The binder covers a largely greasy patch on the target, an SgcJ/EcaC family oxidoreductase from Gemmatimonadota. One target helix offers small side chains, mostly alanines, next to a strand that mixes greasy and charged groups, and loops complete the rim. The structures and the binding outcomes alike were estimated by computer from predicted interfaces; nothing here has been measured.

Target sequence: MPADLAPGDRAALESIVRQLEAAWNAMDGSAFAAPFAGDADFVTIRGEHLRGRPAIAAGHAAIFRTIYAGSTNHYTIEVARALRPEVALVHVHSLLDAPQGPLAGRHGARFSLVLTKEPGRWEIAALHNTLEAQQGPPH

Starting binder sequence: GRTLTEEQVDIAARFLNAFFPLDESHVSEDVLRDYIRENPDAFREVLLMIAEAEGNFEFFRRRRQ

Modelled complex:
Amino acid sequence: MPADLAPGDRAALESIVRQLEAAWNAMDGSAFAAPFAGDADFVTIRGEHLRGRPAIAAGHAAIFRTIYAGSTNHYTIEVARALRPEVALVHVHSLLDAPQGPLAGRHGARFSLVLTKEPGRWEIAALHNTLEAQQGPPH
Amino acid sequence: GRTLTEEQVDIAARFLNAFFPLDESHVSEDVLRDYIRENPDAFREVLLMIAEAEGNFEFFRRRRQ
């Protein structure tokens, strides 16, 4: 029987999401990548694939120095559930506030995490980011 | 800071496009390229970072024939 997370597992998954949020808000690409598996797959908001923890770290460090410099992110967990005792699915809403640059303003996105439970820790095997659907005036 | 070459601007723009939620109502790619040209020191650092990780970015691999 799946599907409910054990209480300790839920807390661990929530802590990973808080860790990602804190790393973004500290503009720290290495800290952002730390909870990922070494061979994790990251699909960006534009559908581009970053492979492996080093690329995830470098990509985020680069955007933190440029288009997302000084931005803040607030993550809200919308779903956290076990697919298997050692495999979890988490859906997160991201609200980003960029104070300056070409992305100045507020931006909504949703990302999905597939996580695996390894000896002693959960880690992110895959992240898939998606632009939030928008309701705006016609162009 | 020193001016970036157009090749450097192209590489940086391609990299940033992966993280940029573009649409026609928001921001054009020309605005992104101008932003890169206006921030040459920051983007020189970015170019060094992505060069070290180049083989792990799918869009760089797709340029090979």

In the starting model, Phe15 and Phe19 on the binder's first helix pressed against target Gly59, with Phe19 also reaching target Thr44, Leu50 and Ile63. In the next loop, Phe20 covered target Pro102 and Leu103. Tyr35 on the second helix met target Thr66, Ile67 and Pro102. On the third helix, Glu45 formed a salt bridge with target Arg65, while in the tail Phe57 lay on target Leu50, Ala55 and Gly59, and Arg62 paired with target Glu48. Each round below mutated the baseline, meaning the best design so far, and this starting binder was the first baseline.

In the first round, binding to the target was examined for the F19Y + F43Y variant, and the predicted result was a large loss relative to the baseline. Phe19 had sat among target Thr44, Leu50, Gly59 and Ile63, with its backbone hydrogen-bonded to target Tyr68; Phe43, on the third helix, had touched target Thr66. The mutant could not be modelled reliably, so its new contacts are unknown. Both mutations add a polar hydroxyl to a greasy ring, which may have suited these sites poorly. The baseline stayed as it was.

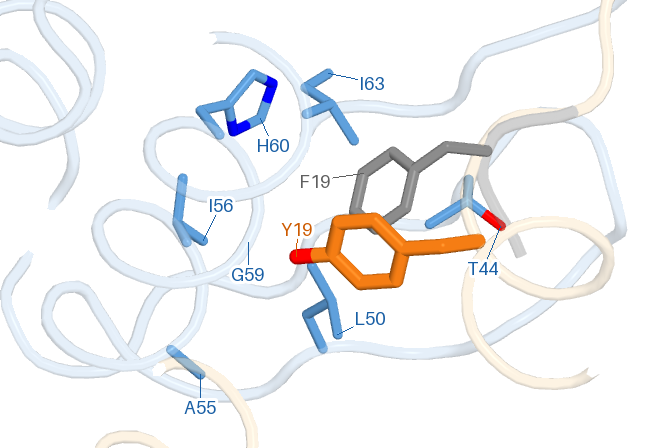
F19Y on the binder, with the old side chain in gray, the new one in orange and target residues, including Thr44, Leu50, Gly59 and Ile63, in blue. Only one of the repeated predictions is pictured each time, with dashes for its possible hydrogen bonds; only those that persist from model to model count as bonds in the text.

The second round tested mutant F20I + L22P; target binding was predicted to be enhanced. Both residues sit in the loop after the first helix. Ile20 gave up target Pro102 but kept Leu103, and its backbone now bonded to target Arg46, a role previously held by the backbone of Leu22. Pro22 instead lay on target Arg46 and Leu131. Nearby, binder Glu24 gained a hydrogen bond to target His107. A smaller residue at 20 may have let the loop settle better, though the pair was not separated. This variant became the new baseline.

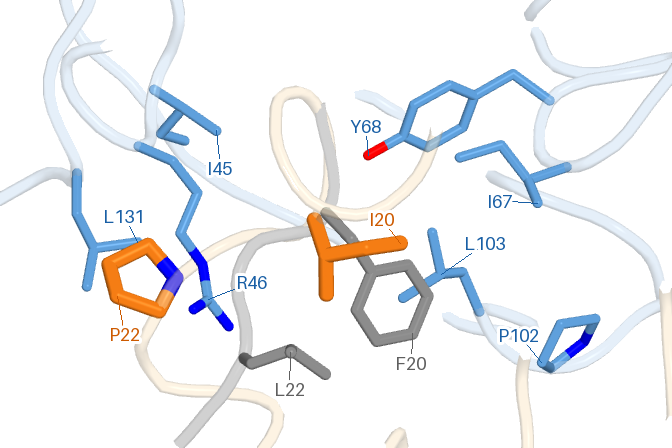
F20I and L22P on the binder, near target Arg46, Pro102, Leu103 and Leu131.

In the third round, V27I + F59G weakened binding, according to the prediction. Ile27, in the loop before the second helix, still covered target Pro102 as Val27 had. In the tail, Phe59 had rested on target Glu48, and glycine all but lost that contact. The missing side chain at 59 may explain the drop, but V27I came with it. The baseline was kept.

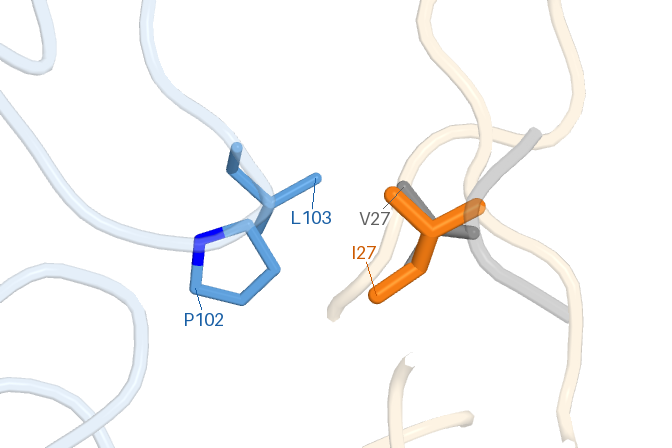
V27I on the binder, beside target Pro102 and Leu103.

Carrying F19L + E24I in round four, the binder was predicted to be a far weaker one than the baseline. Leu19 kept target Leu50, Gly59 and Ile63 but lost Thr44 and the backbone bond to Tyr68. Ile24 still touched target Leu103 and His107, without the hydrogen bond that Glu24 had made to His107. Leucine probably fills the space at 19 less well than an aromatic ring, although the change at 24 may also have counted. Neither mutation was carried forward.

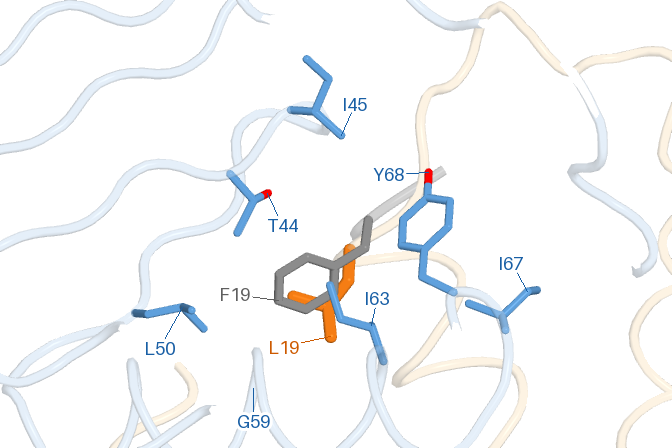
F19L on the binder, near target Thr44, Leu50, Gly59, Ile63 and Tyr68.

In round five, binding to the target was examined for F19V + F57L, and a large loss relative to the baseline was predicted. Val19 kept only target Ile63 from the old set. In the tail, Phe57 had covered target Leu50, Ala55 and Gly59, while Leu57 reached only Ala55. Two rings gave way to smaller side chains, so less greasy surface was probably covered, but the shares of the two cannot be told apart. The baseline did not change.

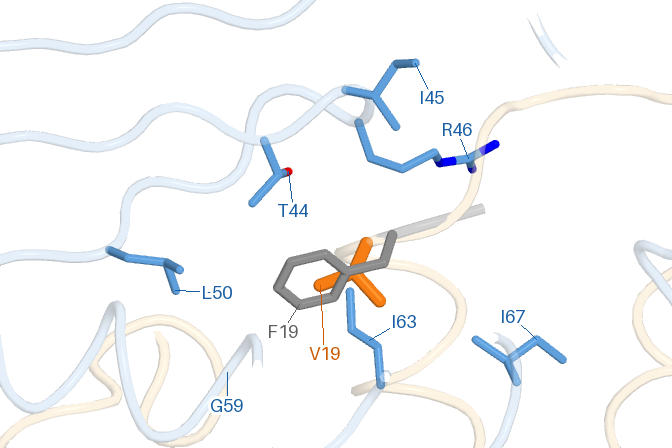
F19V on the binder, near target Thr44, Leu50, Gly59 and Ile63.

Round six brought mutant F15Y + E24R + E45R + M49W; target binding was predicted to be diminished. Tyr15 gained a side-chain hydrogen bond to the backbone of target Gly59 but lost Ile63. Arg24 kept its hydrogen bond to target His107 and added one to the backbone of Arg106. Trp49, on the third helix, held the same neighbors as Met49: target Ala61, Ala62 and Arg65. Arg45, however, replaced a salt bridge to target Arg65 with a like charge, and that repulsion is a plausible contributor among four changes. The variant was set aside.

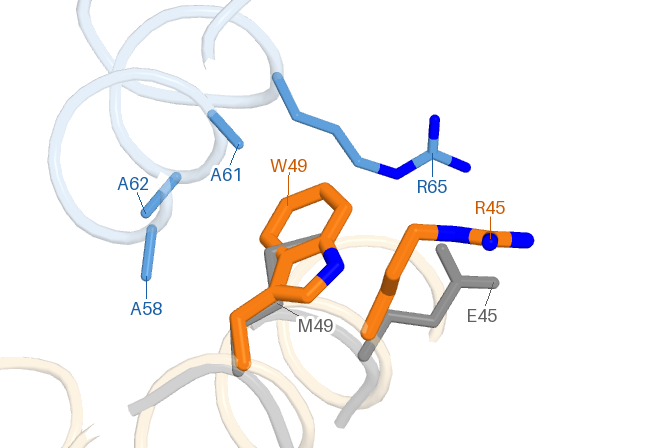
M49W and E45R on the binder, near target Ala58, Ala61, Ala62 and Arg65.

In round seven, M49L + A53N improved binding, again as a prediction. Leu49 kept target Ala61 and Ala62 and let go of Arg65. One turn further along the third helix, Ala53 had only grazed the target, whereas Asn53 lay against target Ala55. The more compact leucine may suit a surface of small alanines, though Asn53 could equally have helped. Both mutations entered the new baseline.

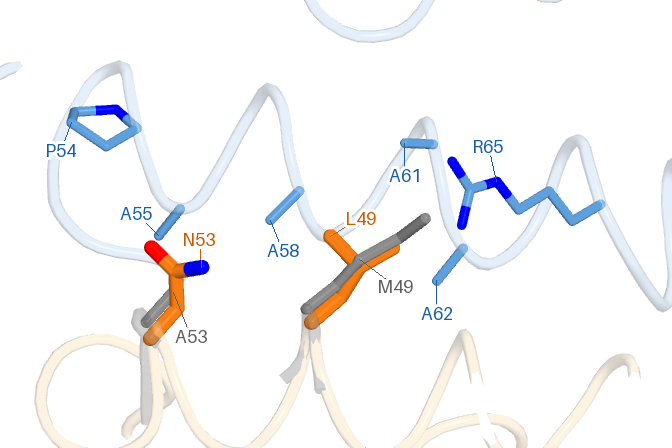
M49L and A53N on the binder, near target Ala55, Ala58, Ala61, Ala62 and Arg65.

Carrying A18T + F19L + V31W + F59W in round eight, the binder was expected to be far weaker than the baseline. Thr18, on the first helix, kept its backbone bond to target Thr44 and its contact with Glu48. Trp31, on the second helix, gained target Pro102. Leu19, though, lost target Leu50 and the backbone bond to Tyr68, and Trp59 no longer held target Glu48. Poorer filling at 19 is again a possible reason, not an isolated one. The baseline stood.

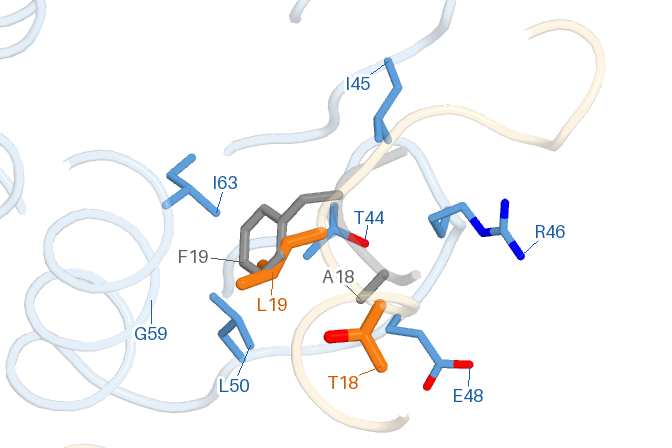
F19L and A18T on the binder, near target Thr44, Glu48, Leu50, Gly59 and Ile63.

In round nine, binding to the target was examined for N53Q + E58K, and the predicted result was near parity with the baseline. Gln53 kept target Ala55 and added Pro54. Lys58, in the tail, preserved the backbone pairing with target His49 and gained contact with Arg51, but lost the side-chain hydrogen bond that Glu58 had made to His49. Small gains and losses may have cancelled. With no clear advantage, the pair was not carried forward.

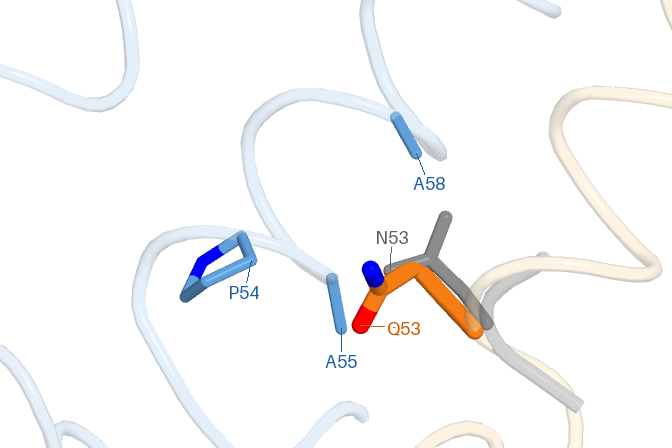
N53Q on the binder, near target Pro54, Ala55 and Ala58.

Round ten tested mutant F19W + E24Q + Y35R + N56Y; target binding was predicted to be diminished. Trp19 kept all of Phe19's contacts and added target Phe42 and His60. Gln24 lost the hydrogen bond to target His107, and Tyr56 lost Asn56's backbone pairing with target Arg51. Arg35 kept target Pro102 but gave up Thr66 and Ile67, including the side-chain hydrogen bond to the backbone of Thr66. Losing the aromatic ring at 35 may have mattered, but the four changes remain entangled. The baseline was unchanged.

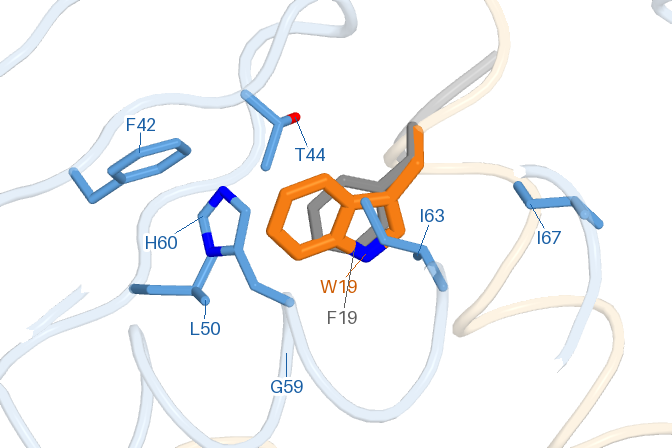
F19W on the binder, near target Phe42, Thr44, Leu50, Gly59, His60 and Ile63.

In round eleven, L16V + A18M + F19I + E58Q weakened binding, with a large predicted loss. Val16, on the first helix, still touched target Ile67, and Met18 added target Leu50 to its earlier contacts. Ile19 retained only target Thr44 and Ile63, and Gln58 hardly reached His49. The smaller, non-aromatic side chain at 19 probably left greasy surface uncovered, though it was not tested alone. The baseline remained.

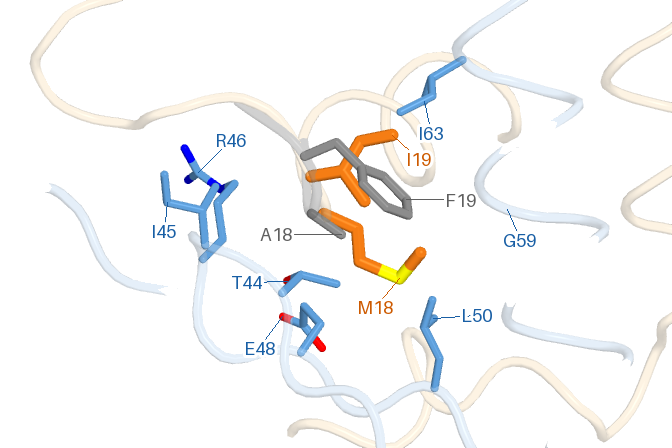
F19I and A18M on the binder, near target Thr44, Glu48, Leu50, Gly59 and Ile63.

Carrying L16M + I20P + F43M + L49I in round twelve, the binder was predicted to be far weaker than the baseline. Yet Met16 kept target Ile67 and added Thr66, Pro20 kept Leu103 and the backbone bond to Arg46, and Met43 kept Thr66. Ile49 exchanged target Ala61 for Ala58. Elsewhere, unmutated Phe19 lost its backbone bond to target Tyr68. These modest shifts do not clearly account for so large a drop. None of the four was kept.

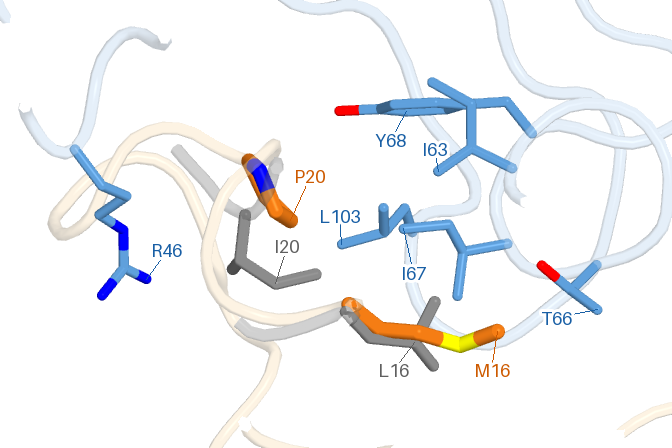
I20P and L16M on the binder, near target Arg46, Thr66, Ile67, Tyr68 and Leu103.

In round thirteen, binding to the target was examined for F43K + E58L, and a loss relative to the baseline was predicted. Lys43 no longer held target Thr66. Leu58 left target His49 for Leu50, while its neighbor Phe57 lost both Leu50 and Ala55, and Asn56 lost its backbone pairing with Arg51. A greasy residue at 58 may have displaced Phe57 from target Leu50, but the lysine could also have contributed. The baseline was retained.

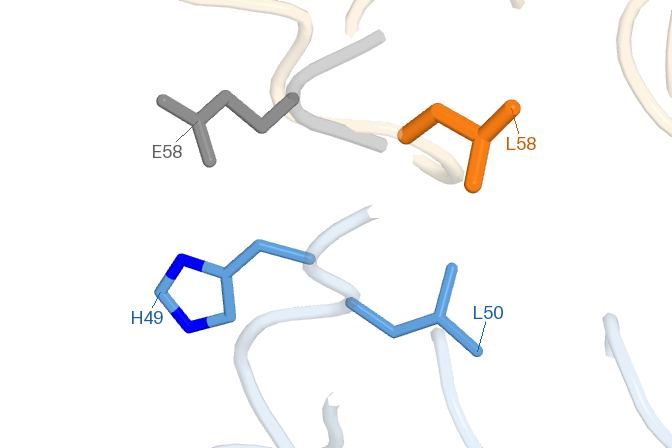
E58L on the binder, near target His49 and Leu50.

Round fourteen tested mutant I20V + D23N + N56G + F60V; target binding was predicted to be enhanced. Val20 kept target Leu103 but lost the backbone bond to Arg46, which the backbone of Ala18 now made. Asn23, in the same loop, stayed on target Leu131 and hydrogen-bonded to Gln134. Gly56 kept the backbone pairing with target Arg51, and position 60 touched nothing on the target before or after. The polar match between Asn23 and Gln134 may have helped, without being isolated. All four mutations joined the new baseline.

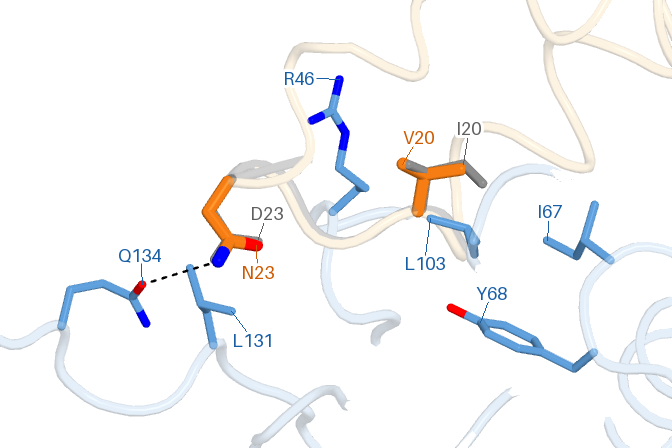
I20V and D23N on the binder, near target Arg46, Leu103, Leu131 and Gln134.

In round fifteen, F15L + E24A + Y35F + F43A had almost no effect on binding, as predicted. Leu15 only grazed target Ala62, Ala24 only grazed Leu103, and Ala43 lost Thr66. Phe35 kept target Thr66 and Pro102 but lost Ile67 and the hydrogen bond to the backbone of Thr66. So much lost contact would suggest a drop, and the contacts do not explain why none was predicted. The baseline was left alone.

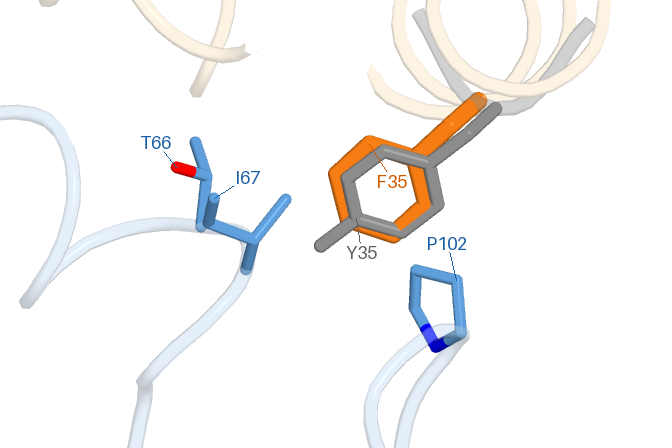
Y35F on the binder, near target Thr66, Ile67 and Pro102.

Carrying F15D + P21V + V27A + G55L in round sixteen, the binder was predicted to be far weaker than the baseline. Asp15 lost all of Phe15's contacts with target Gly59, Ala62 and Ile63. Val21 kept target His107 but lost Ile45 and Leu103, and Ala27 only brushed Pro102 and Leu103. Leu55 gained target Ala55, Ala58 and Gly59. A charged residue facing a greasy patch is a likely contributor, among several. The variant was dropped.

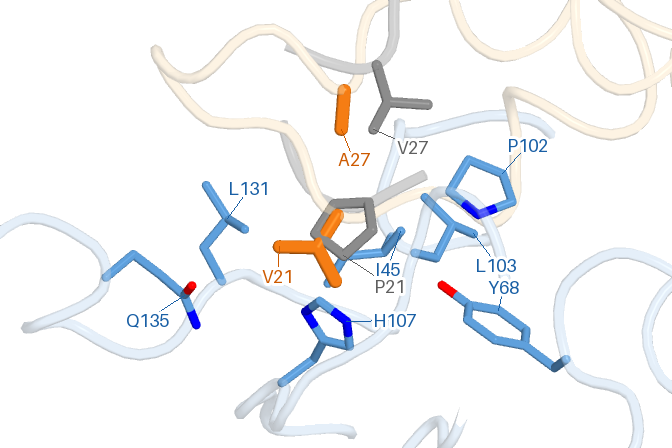
P21V and V27A on the binder, near target Ile45, Pro102, Leu103 and His107.

In round seventeen, binding to the target was examined for V20A + N23P + F57Q + R62E, and the predicted result was a large loss relative to the baseline. The mutations removed the greasy bulk of Val20, the polar side chain of Asn23, the ring of Phe57 and the positive charge that Arg62 had paired with target Glu48. No dependable model of the new interface emerged. Glu62 would bring a negative charge where target Glu48 is already negative, a plausible problem but not a proven cause.

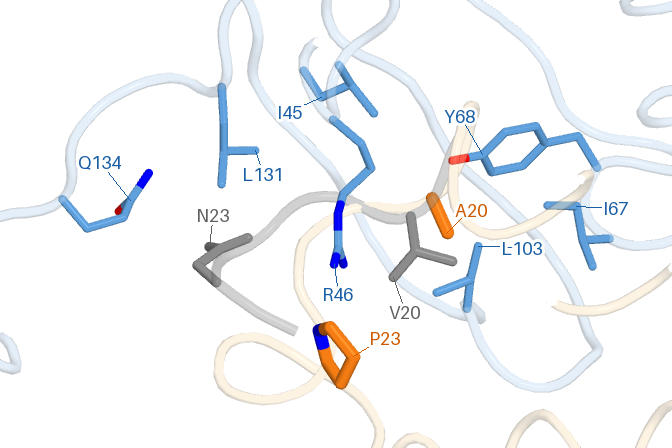
V20A and N23P on the binder, near target Arg46, Leu103, Leu131 and Gln134.

The baseline set in round fourteen was therefore the overall best, predicted to bind far more strongly than the starting binder. It differs from the start by F20V + L22P + D23N + M49L + A53N + N56G + F60V.

Final binder sequence: GRTLTEEQVDIAARFLNAFVPPNESHVSEDVLRDYIRENPDAFREVLLLIAENEGGFEFVRRRRQ

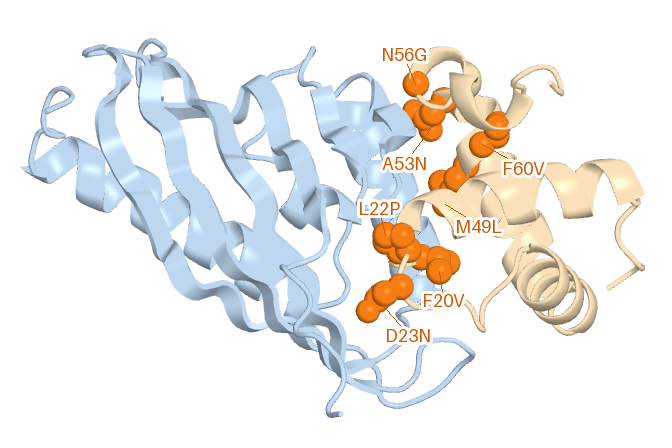
The whole final complex, with the target in pale blue, the binder in pale orange and the side chains that differ from the start as orange spheres.

What the predictions favor is a binder that lays aromatic rings over the greasy patch and keeps its charges paired. Phe19 looks central: tyrosine, leucine, valine, isoleucine and tryptophan all appeared in weaker variants, though never alone. Phe57 and Phe59 also seem worth keeping, with the same caveat. Position 15 probably wants a greasy side chain: leucine was tolerated in one combination, while aspartate appeared in a large loss. Position 35 seems to favor a ring, since phenylalanine was tolerated in that same combination and arginine came with a loss.

In the loop facing target Leu103 and Leu131, the predictions favor compact, greasy valine or isoleucine at 20, proline at 22 and asparagine at 23; alanine or proline at 20 and proline at 23 came only with large losses. Leucine at 49 suits the target's alanines better, as far as combined changes can show, than tryptophan or isoleucine. Glu45 opposite target Arg65 and Arg62 opposite target Glu48 are best left alone, because reversing either charge came with a loss. Positions 24, 43, 53 and 58 appear more forgiving, but only toward some replacements: alanine at 24 and 43, glutamine at 53 and lysine at 58 each appeared in variants predicted to match the baseline. The main things to avoid are shrinking the central rings, placing charge against the greasy patch and setting like charges face to face.